User: The target is a GapS6a family protein from Pseudomonas, possibly a single domain of it.

Target sequence: MDFITTGLIASSVYDILKAGLKVTSGELTKRLTRWLKEDVITQALVSEINTLGINDDMSEKAISERLKQSKNISDILDKINSSPAITQSKFNDITQNHSGNGDNIAGNIITINHK

Starting nanobody, numbered sequentially along the chain: QVQLQESGGGLVQPGGSLRLSCAASGRTSGAESMSWFRQAPGKEREFVATASLTHDSTFYADSVQGRFTVSRDNAKNTVYLQMNSLKPEDTAVYYCAIRIEENYYYGRQYWGQGTQVTVSS

Modelled complex:
């Protein structure tokens, strides 16, 4: 599973606002269930989004740029993207590519034909 | 395609120090962060530390806070992990990862092959 981007968040925020809804943890997680659940870090993300002055007159790209400029948003996304739910899926894919003889390390040579 | 090469692993006594390096080569445009993860035998891979490439930020897993320091050299696309006050529980294969935003909606994380760190008397 790939990591969440500011573009994905901006798309979801845009849709929430166009529907006349508030940007809440529940509304955001419903749209981004592959990356988010209703937990403390998602609550922090939503709280920070709501400090950025984002409104329903903004384009999706304008929302994305506002998100990218925020150090706090970037830090929260890095924490989300480091979570077990995201990293464990990608680890399994990479391990299969590298473990053809049951060895995860081949020095400076990567042997991918073992499996 | 991006390739990651870890180095610096080894055997060390409890209380000792090691410094890991991870060099990224190939296509690195759009890189958002470089990170360290580790996996002990029989356990899930766990987060260790991250260095943001866009906002000069670092953060750490609670288990290593105060003992490990992540740093980077942007000119060399290299991240380092300084590990001090090592404990047997730090024994693991340490993996480097880089997160690259591929497009507006999509980002990928790439992994190195790992380097073994063993803390034992």
């Amino acid at each position: 599973m790939d990591f969440i981007t500011t573009g994905l968040i901006a798309s979801s925020v845009y849709d929430i606002l166009k529907a006349g809804l508030k940007v809440t943890s529940g509304e955001l997680t419903k749209r981004l269930t592959r990356w988010l659940k209703e937990d403390v870090i998602t609550q922090a993300l939503v709280s920070e989004i709501n400090t950025l002055g984002i409104n329903d007159d903004m384009s999706e790209k304008a929302i994305s740029e506002r998100l990218k400029q925020s150090k706090n948003i970037s830090d929260i996304l890095d924490k989300i993207n480091s979570s077990p739910a995201i990293t464990q899926s990608k680890f399994n894919d990479i391990t299969q590519n590298h473990s053809g003889n049951g060895d995860n390390i081949a020095g400076n040579i990567i042997t991918i034909n073992h499996k | 395609q991006v390739q990651l090469q870890e180095s610096g692993g080894g055997l060390v006594q409890p209380g000792g120090s090691l410094r890991l390096s991870c060099a990224a080569s190939g296509r690195t445009s759009g890189a958002e962060s470089m990170s360290w993860f580790r996996q002990a035998p029989g356990k899930e891979r766990e987060f260790v530390a991250t260095a943001s490439l866009t906002h000069d930020s670092t953060f750490y897993a609670d288990s290593v806070q105060g003992r490990f320091t992540v740093s980077r050299d942007n000119a060399k696309n290299t991240v380092y992990l300084q590990m001090n006050s090592l404990k047997p529980e730090d024994t693991a294969v340490y993996y480097c990862a880089i997160r690259i935003e591929e497009n507006y909606y999509y980002g990928r994380q790439y992994w190195g092959q790992g380097t073994q760190v063993t803390v034992s008397s």

Model: All structures and binding effects here are computational estimates, untested by experiment.

User: Where does the R99Y variant land relative to the starting design?

Model: Far below it in predicted binding. R99, in the binder's CDR3, forms a salt bridge with the target's D78, hydrogen bonds to S82 and rests against F3 and N81. With tyrosine, no reliable binding arrangement emerges. A rigid, neutral ring probably cannot replace arginine's reach and charged tip. The starting design remains the incumbent.

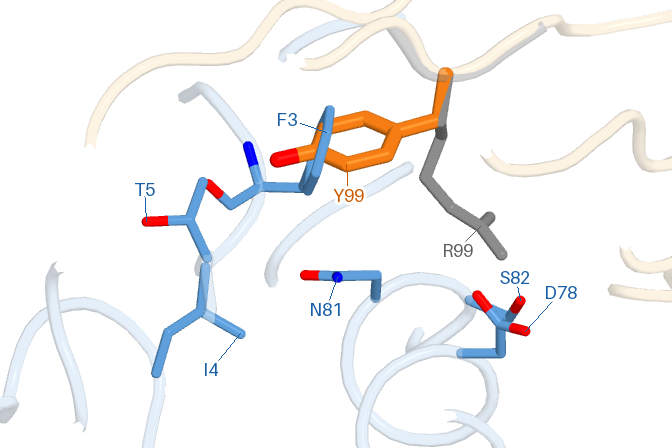
R99Y overlaid on the earlier pose, with the old side chain gray, the new one orange, and target residues including F3, D78 and S82 blue. In every panel, a dashed line is a polar contact in that particular model; a bond that most other predictions lack is treated as absent in the text.

User: Tell me whether R108Y affects how the binder binds the target.

Model: It seems to: predicted binding weakens sharply. R108, also in CDR3, only grazes the target's D2 and F3, yet the tyrosine variant cannot be placed on the target with any certainty. Such faint contacts don't explain so large a loss. R108 stays.

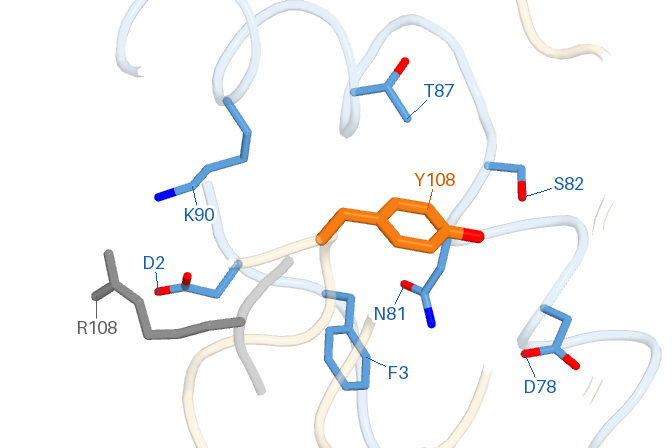
R108Y overlaid on the earlier pose, near target residues D2 and F3.

User: Any binding benefit from Y104M?

Model: Yes, a predicted benefit, and this variant becomes the incumbent. In CDR3, Y104 hydrogen bonds to the target's E60 and lies against G7, E60 and S64. Methionine gives up the E60 hydrogen bonds and the S64 contact, but still touches G7 and E60, reaches K61, and keeps the backbone hydrogen bond to T5. Its flexible chain may fit this helical surface more easily.

Elsewhere, the binder's H55 gains a hydrogen bond to the target's S74, and E101 and Y105 pick up contacts with the target's T5 and G7, respectively. The binder's G107 loses its backbone bond with the target's F3.

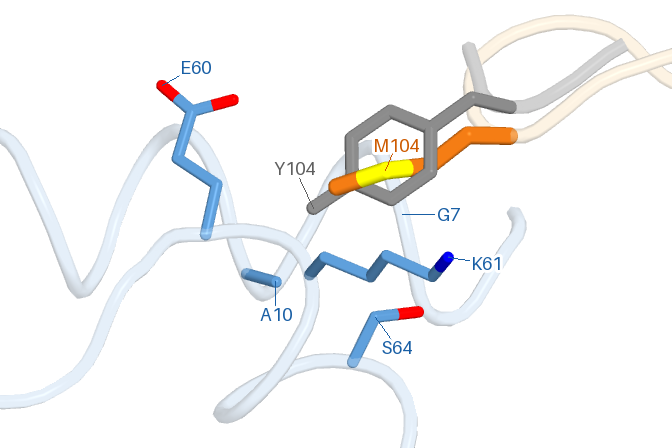
Y104M with target residues G7, E60, K61 and S64.

User: If we swap in the R108I variant, does the binder hold onto the target any differently?

Model: Not really; the predicted hold is about the same. Arginine and isoleucine both just brush the target's F3. The positive charge therefore looks dispensable, which suggests that tyrosine's trouble lies in its ring. The incumbent keeps R108.

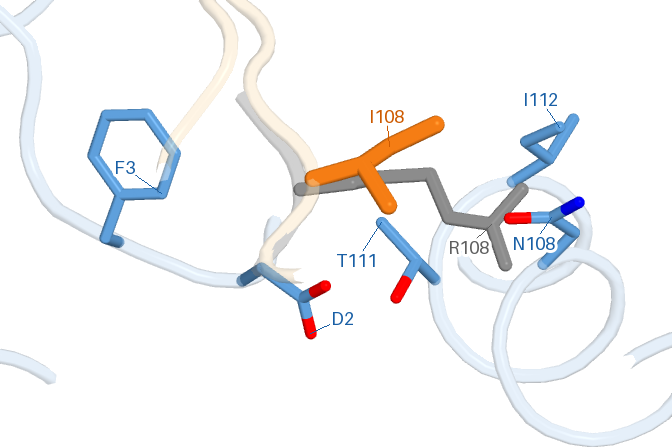
R108I near target residues D2 and F3, with the old binder overlaid on the new pose.

User: Where does the I100G variant land relative to the incumbent?

Model: Below it, by prediction, so I100 stays. This CDR3 isoleucine has only a glancing contact with the target's F3, and glycine has an equally faint one with T5. The binder repositions, making new contacts with the target's T6, D78 and Q88. However, its H55 loses the bond to S74, while R99 and E101 lose their contacts with the target's N81 and T5. Isoleucine may brace the loop, which glycine would leave looser.

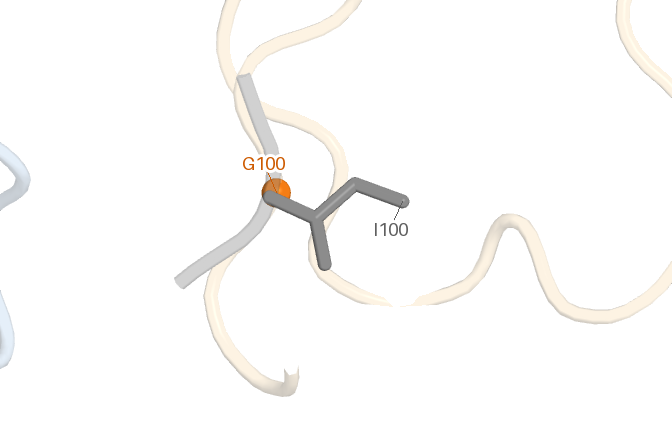
I100G with the old binder overlaid on the new pose and no target residue close enough to draw.

User: Tell me whether R108Y affects binding now that M104 is in place.

Model: It seems to: predicted binding again falls steeply, and the mutation is dropped. R108 only skims the target's F3, but tyrosine leaves the complex without a dependable model. Since isoleucine is tolerated, the larger ring may disturb the shape of CDR3, though the contacts don't show this.

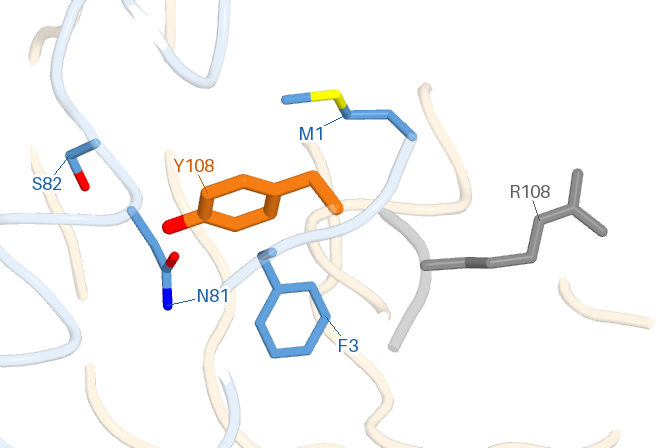
R108Y overlaid on the earlier pose, near target residues M1 and F3.

User: Any binding benefit from G107P?

Model: None. It's a large predicted liability, so G107 stays. This CDR3 glycine sits lightly beside the target's M1, D2, F3 and T5. Proline presses more closely against F3 and T5, and the binder moves. Its Y105 gains a backbone bond to the target's T5 and its Q109 meets F3, but R99 and E101 lose the target's N81 and T5. Proline's constrained backbone probably forces a less suitable loop shape despite the closer contact.

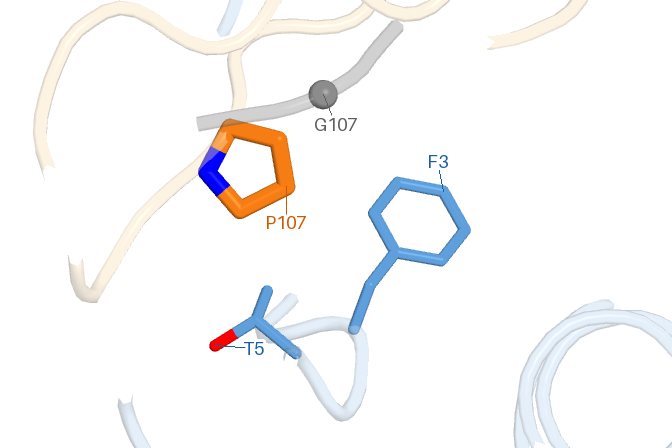
G107P with target residues F3 and T5.

User: If we swap in the H55Y variant, does the binder hold onto the target any differently?

Model: Not really; the prediction is much as before. H55, in CDR2, hydrogen bonds to the target's K68 backbone and to S74, and leans against K71 and S74. Tyrosine loses the S74 bond but preserves the rest and adds contact with S70. The binder adjusts its position, bringing its E44 against the target's Q88. Either polar aromatic ring appears to serve, and H55 is retained.

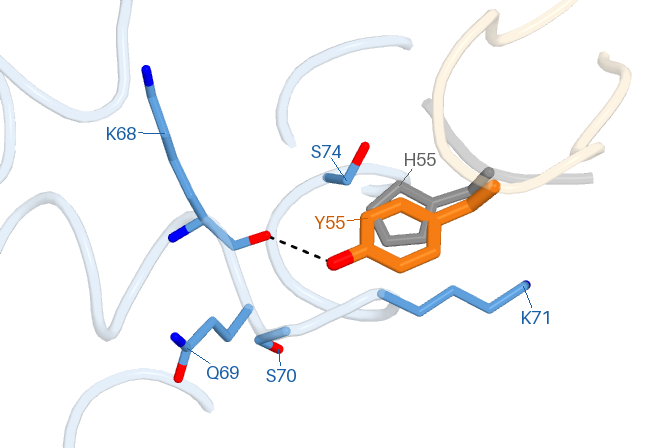
H55Y near target residues K68, S70, K71 and S74, with the old binder overlaid on the new pose.

User: Where does the Y105G variant land relative to the incumbent?

Model: Below it in the predictions, so Y105 stays. This CDR3 tyrosine covers the target's G7 and hydrogen bonds to E60. Glycine offers only a backbone bond to T5. The binder settles differently: M104 loses its hold on the target's T5 and G7, and H55 loses the bond to S74. New contacts from the binder's F59 and E101 evidently don't compensate. Tyrosine likely anchors this stretch of the loop.

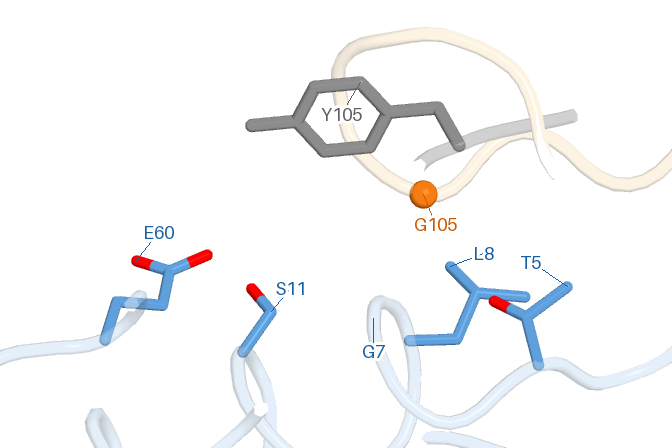
Y105G with target residues T5, G7, L8 and E60.

User: Tell me whether S57R affects how the binder binds the target.

Model: It seems to: predicted binding weakens greatly. S57, in CDR2, hydrogen bonds to the target's K71 and D75. Arginine could in principle pair with D75, but the variant yields no trustworthy complex. It may be too long for the space, or be repelled by K71. S57 stays.

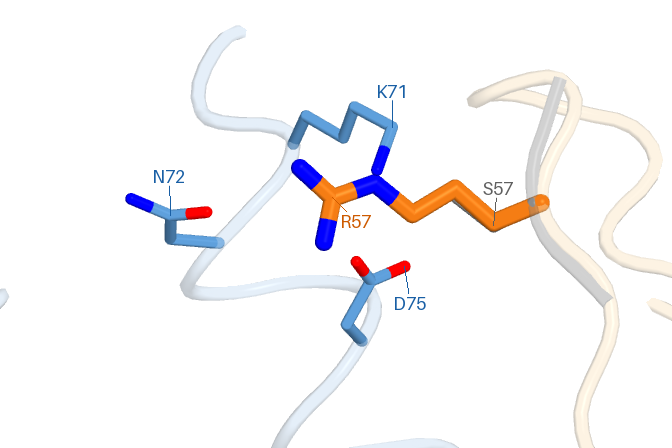
S57R overlaid on the earlier pose, near target residues K71 and D75.

User: Any binding benefit from S52R?

Model: None. It's a severe liability in the model, and it is not carried forward. S52, in CDR2, makes only marginal contact with the target's D78. Arginine forms a salt bridge with D78 and lies against S74, so the contacts look favorable and don't account for the result. Fitting a long side chain into serine's space may cost more than the bridge returns.

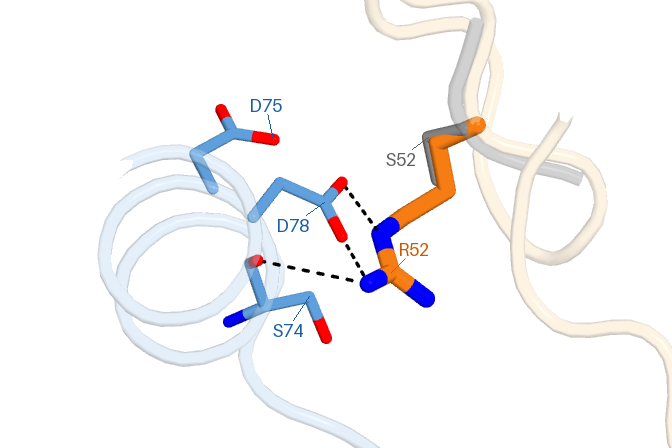
S52R with target residues S74, D75 and D78.

User: If we swap in the H55N variant, does the binder hold onto the target any differently?

Model: Yes, it is predicted to lose much of its hold. Histidine's bonds to the target's K68 backbone and S74, and its contact with K71, give way to a complex too uncertain to interpret. Asparagine can also hydrogen bond, yet only tyrosine is tolerated as a replacement, so a ring's size and flat surface probably matter. H55 stays.

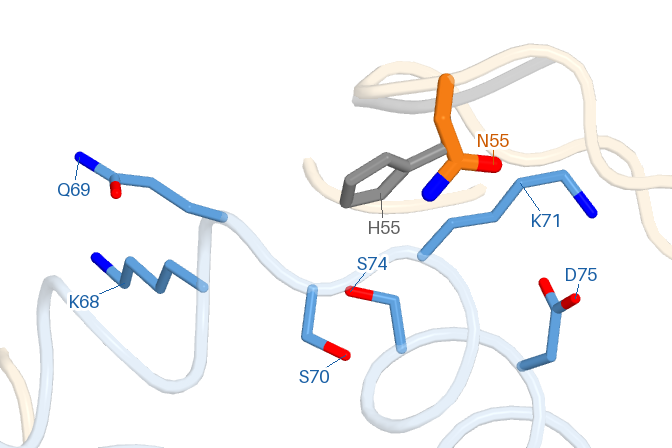
H55N overlaid on the earlier pose, near target residues K68, K71 and S74.

User: Where does the S57D variant land relative to the incumbent?

Model: Below it in computed binding. Serine hydrogen bonds to both K71 and D75 on the target. Aspartate forms a salt bridge with K71 but puts its negative charge close to D75, while the binder's F59 gains contact with D75. Together with S57R, this suggests that either charge meets a like-charged neighbor, whereas small, neutral serine suits both. S57 stays.

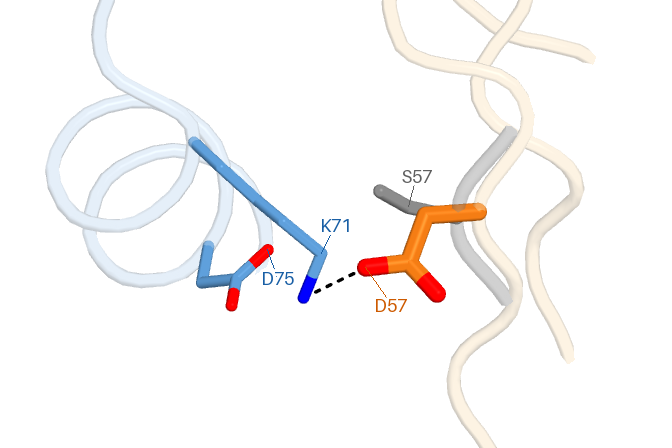
S57D near target residues K71 and D75, with the old binder overlaid on the new pose.

User: Tell me whether R99W affects how the binder binds the target.

Model: It seems to: predicted binding drops drastically. In the incumbent, R99 lies along the target's F3 and N81 and hydrogen bonds to S82. Tryptophan, like tyrosine, leaves no credible bound structure. The site seems to need a slender, flexible side chain with a polar tip, so R99 stays.

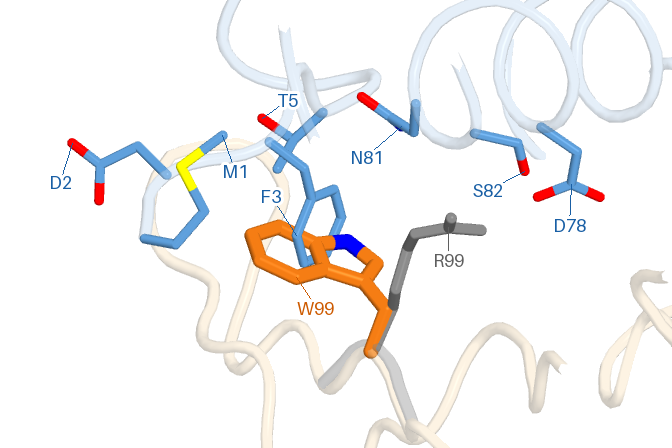
R99W overlaid on the earlier pose, near target residues F3, D78, N81 and S82.

User: Any binding benefit from F59R?

Model: Yes, a predicted benefit, and it joins Y104M in the new incumbent. F59, in CDR2, rests against the target's D78, K79 and S82 without polar bonds. Arginine keeps the D78 and K79 contacts, adds a salt bridge with D78, and hydrogen bonds to the D78 backbone and S82. It likely suits this polar helix face better than a hydrophobic ring.

The binder's T50 also gains a hydrogen bond to D78, and G107 recovers its backbone bond with the target's F3. In exchange, H55 and S57 lose their hydrogen bonds to the target's S74 and K71, respectively, though both contacts persist.

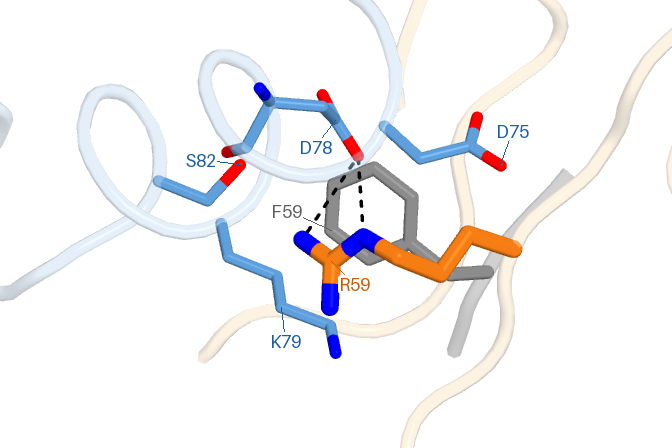
F59R with target residues D78, K79 and S82.

User: If we swap in the G107E variant, does the binder hold onto the target any differently?

Model: Not really; the modeled hold is similar, so G107 is kept. Glutamate trades glycine's backbone bond with the target's F3 for contact with F3 and T5. As the binder shifts, M104 gains a backbone bond with the target's G7 and Q109 meets F3, while F37 and E101 lose the target's S82 and T5. A side chain evidently fits, which points to backbone restriction as proline's problem.

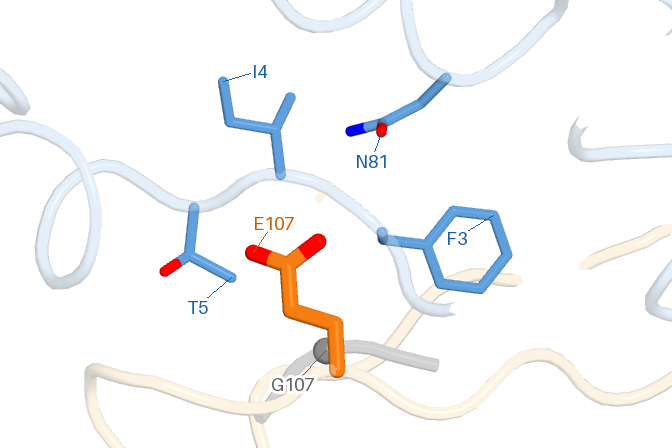
G107E with target residues F3 and T5.

User: Where does the T50Y variant land relative to the incumbent?

Model: Below it in predicted binding, so T50 stays. This CDR2 threonine touches the target's D78 and hydrogen bonds to it. Tyrosine keeps only the touch, and the binder's R59 loses both its snug fit against D78 and its bond to that residue's backbone. H55 regains its bond to the target's S74 and Y105 reaches the target's S11, apparently too little to compensate. The ring probably crowds R59.

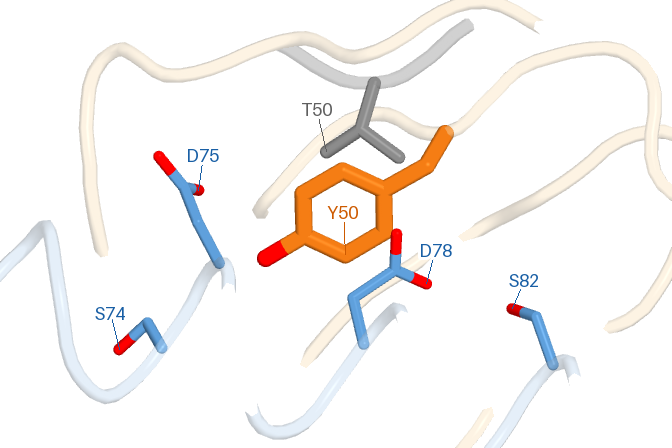
T50Y with target residues S74, D78 and S82.

User: Which design is best overall, and what does this target want from a binder?

Model: The best carries Y104M and F59R, and is predicted to bind far better than the starting nanobody, with a confidently modeled interface.

Final sequence: QVQLQESGGGLVQPGGSLRLSCAASGRTSGAESMSWFRQAPGKEREFVATASLTHDSTRYADSVQGRFTVSRDNAKNTVYLQMNSLKPEDTAVYYCAIRIEENMYYGRQYWGQGTQVTVSS

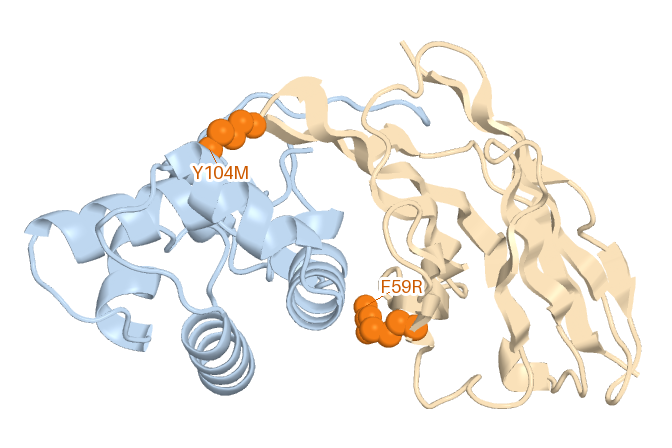
The final complex, with the target pale blue, the binder pale orange, and the side chains changed by Y104M and F59R as orange spheres.

The predictions favor polar partners around the target's D78 and S82. Binder arginines at 59 and 99 engage both, and a small threonine at 50 adds a bond to D78. Near the target's K68, K71 and D75, they favor a polar aromatic ring at binder position 55 and neutral serine at 57.

In CDR3, they favor flexible methionine at 104 and tyrosine at 105 against the target's G7 and E60, with isoleucine at 100 probably supporting the loop. Binder positions 107 and 108 tolerate glutamate and isoleucine, respectively, without gain. Though untested by mutation, the binder's E101 pairs with the target's K68, and framework residues F37, R45, F47 and W111 meet the target's S82 to Q88 stretch.

The predictions disfavor aromatic rings at binder positions 50, 99 and 108, arginine at 52, either charge at 57, asparagine at 55, glycine at 100 or 105, and proline at 107.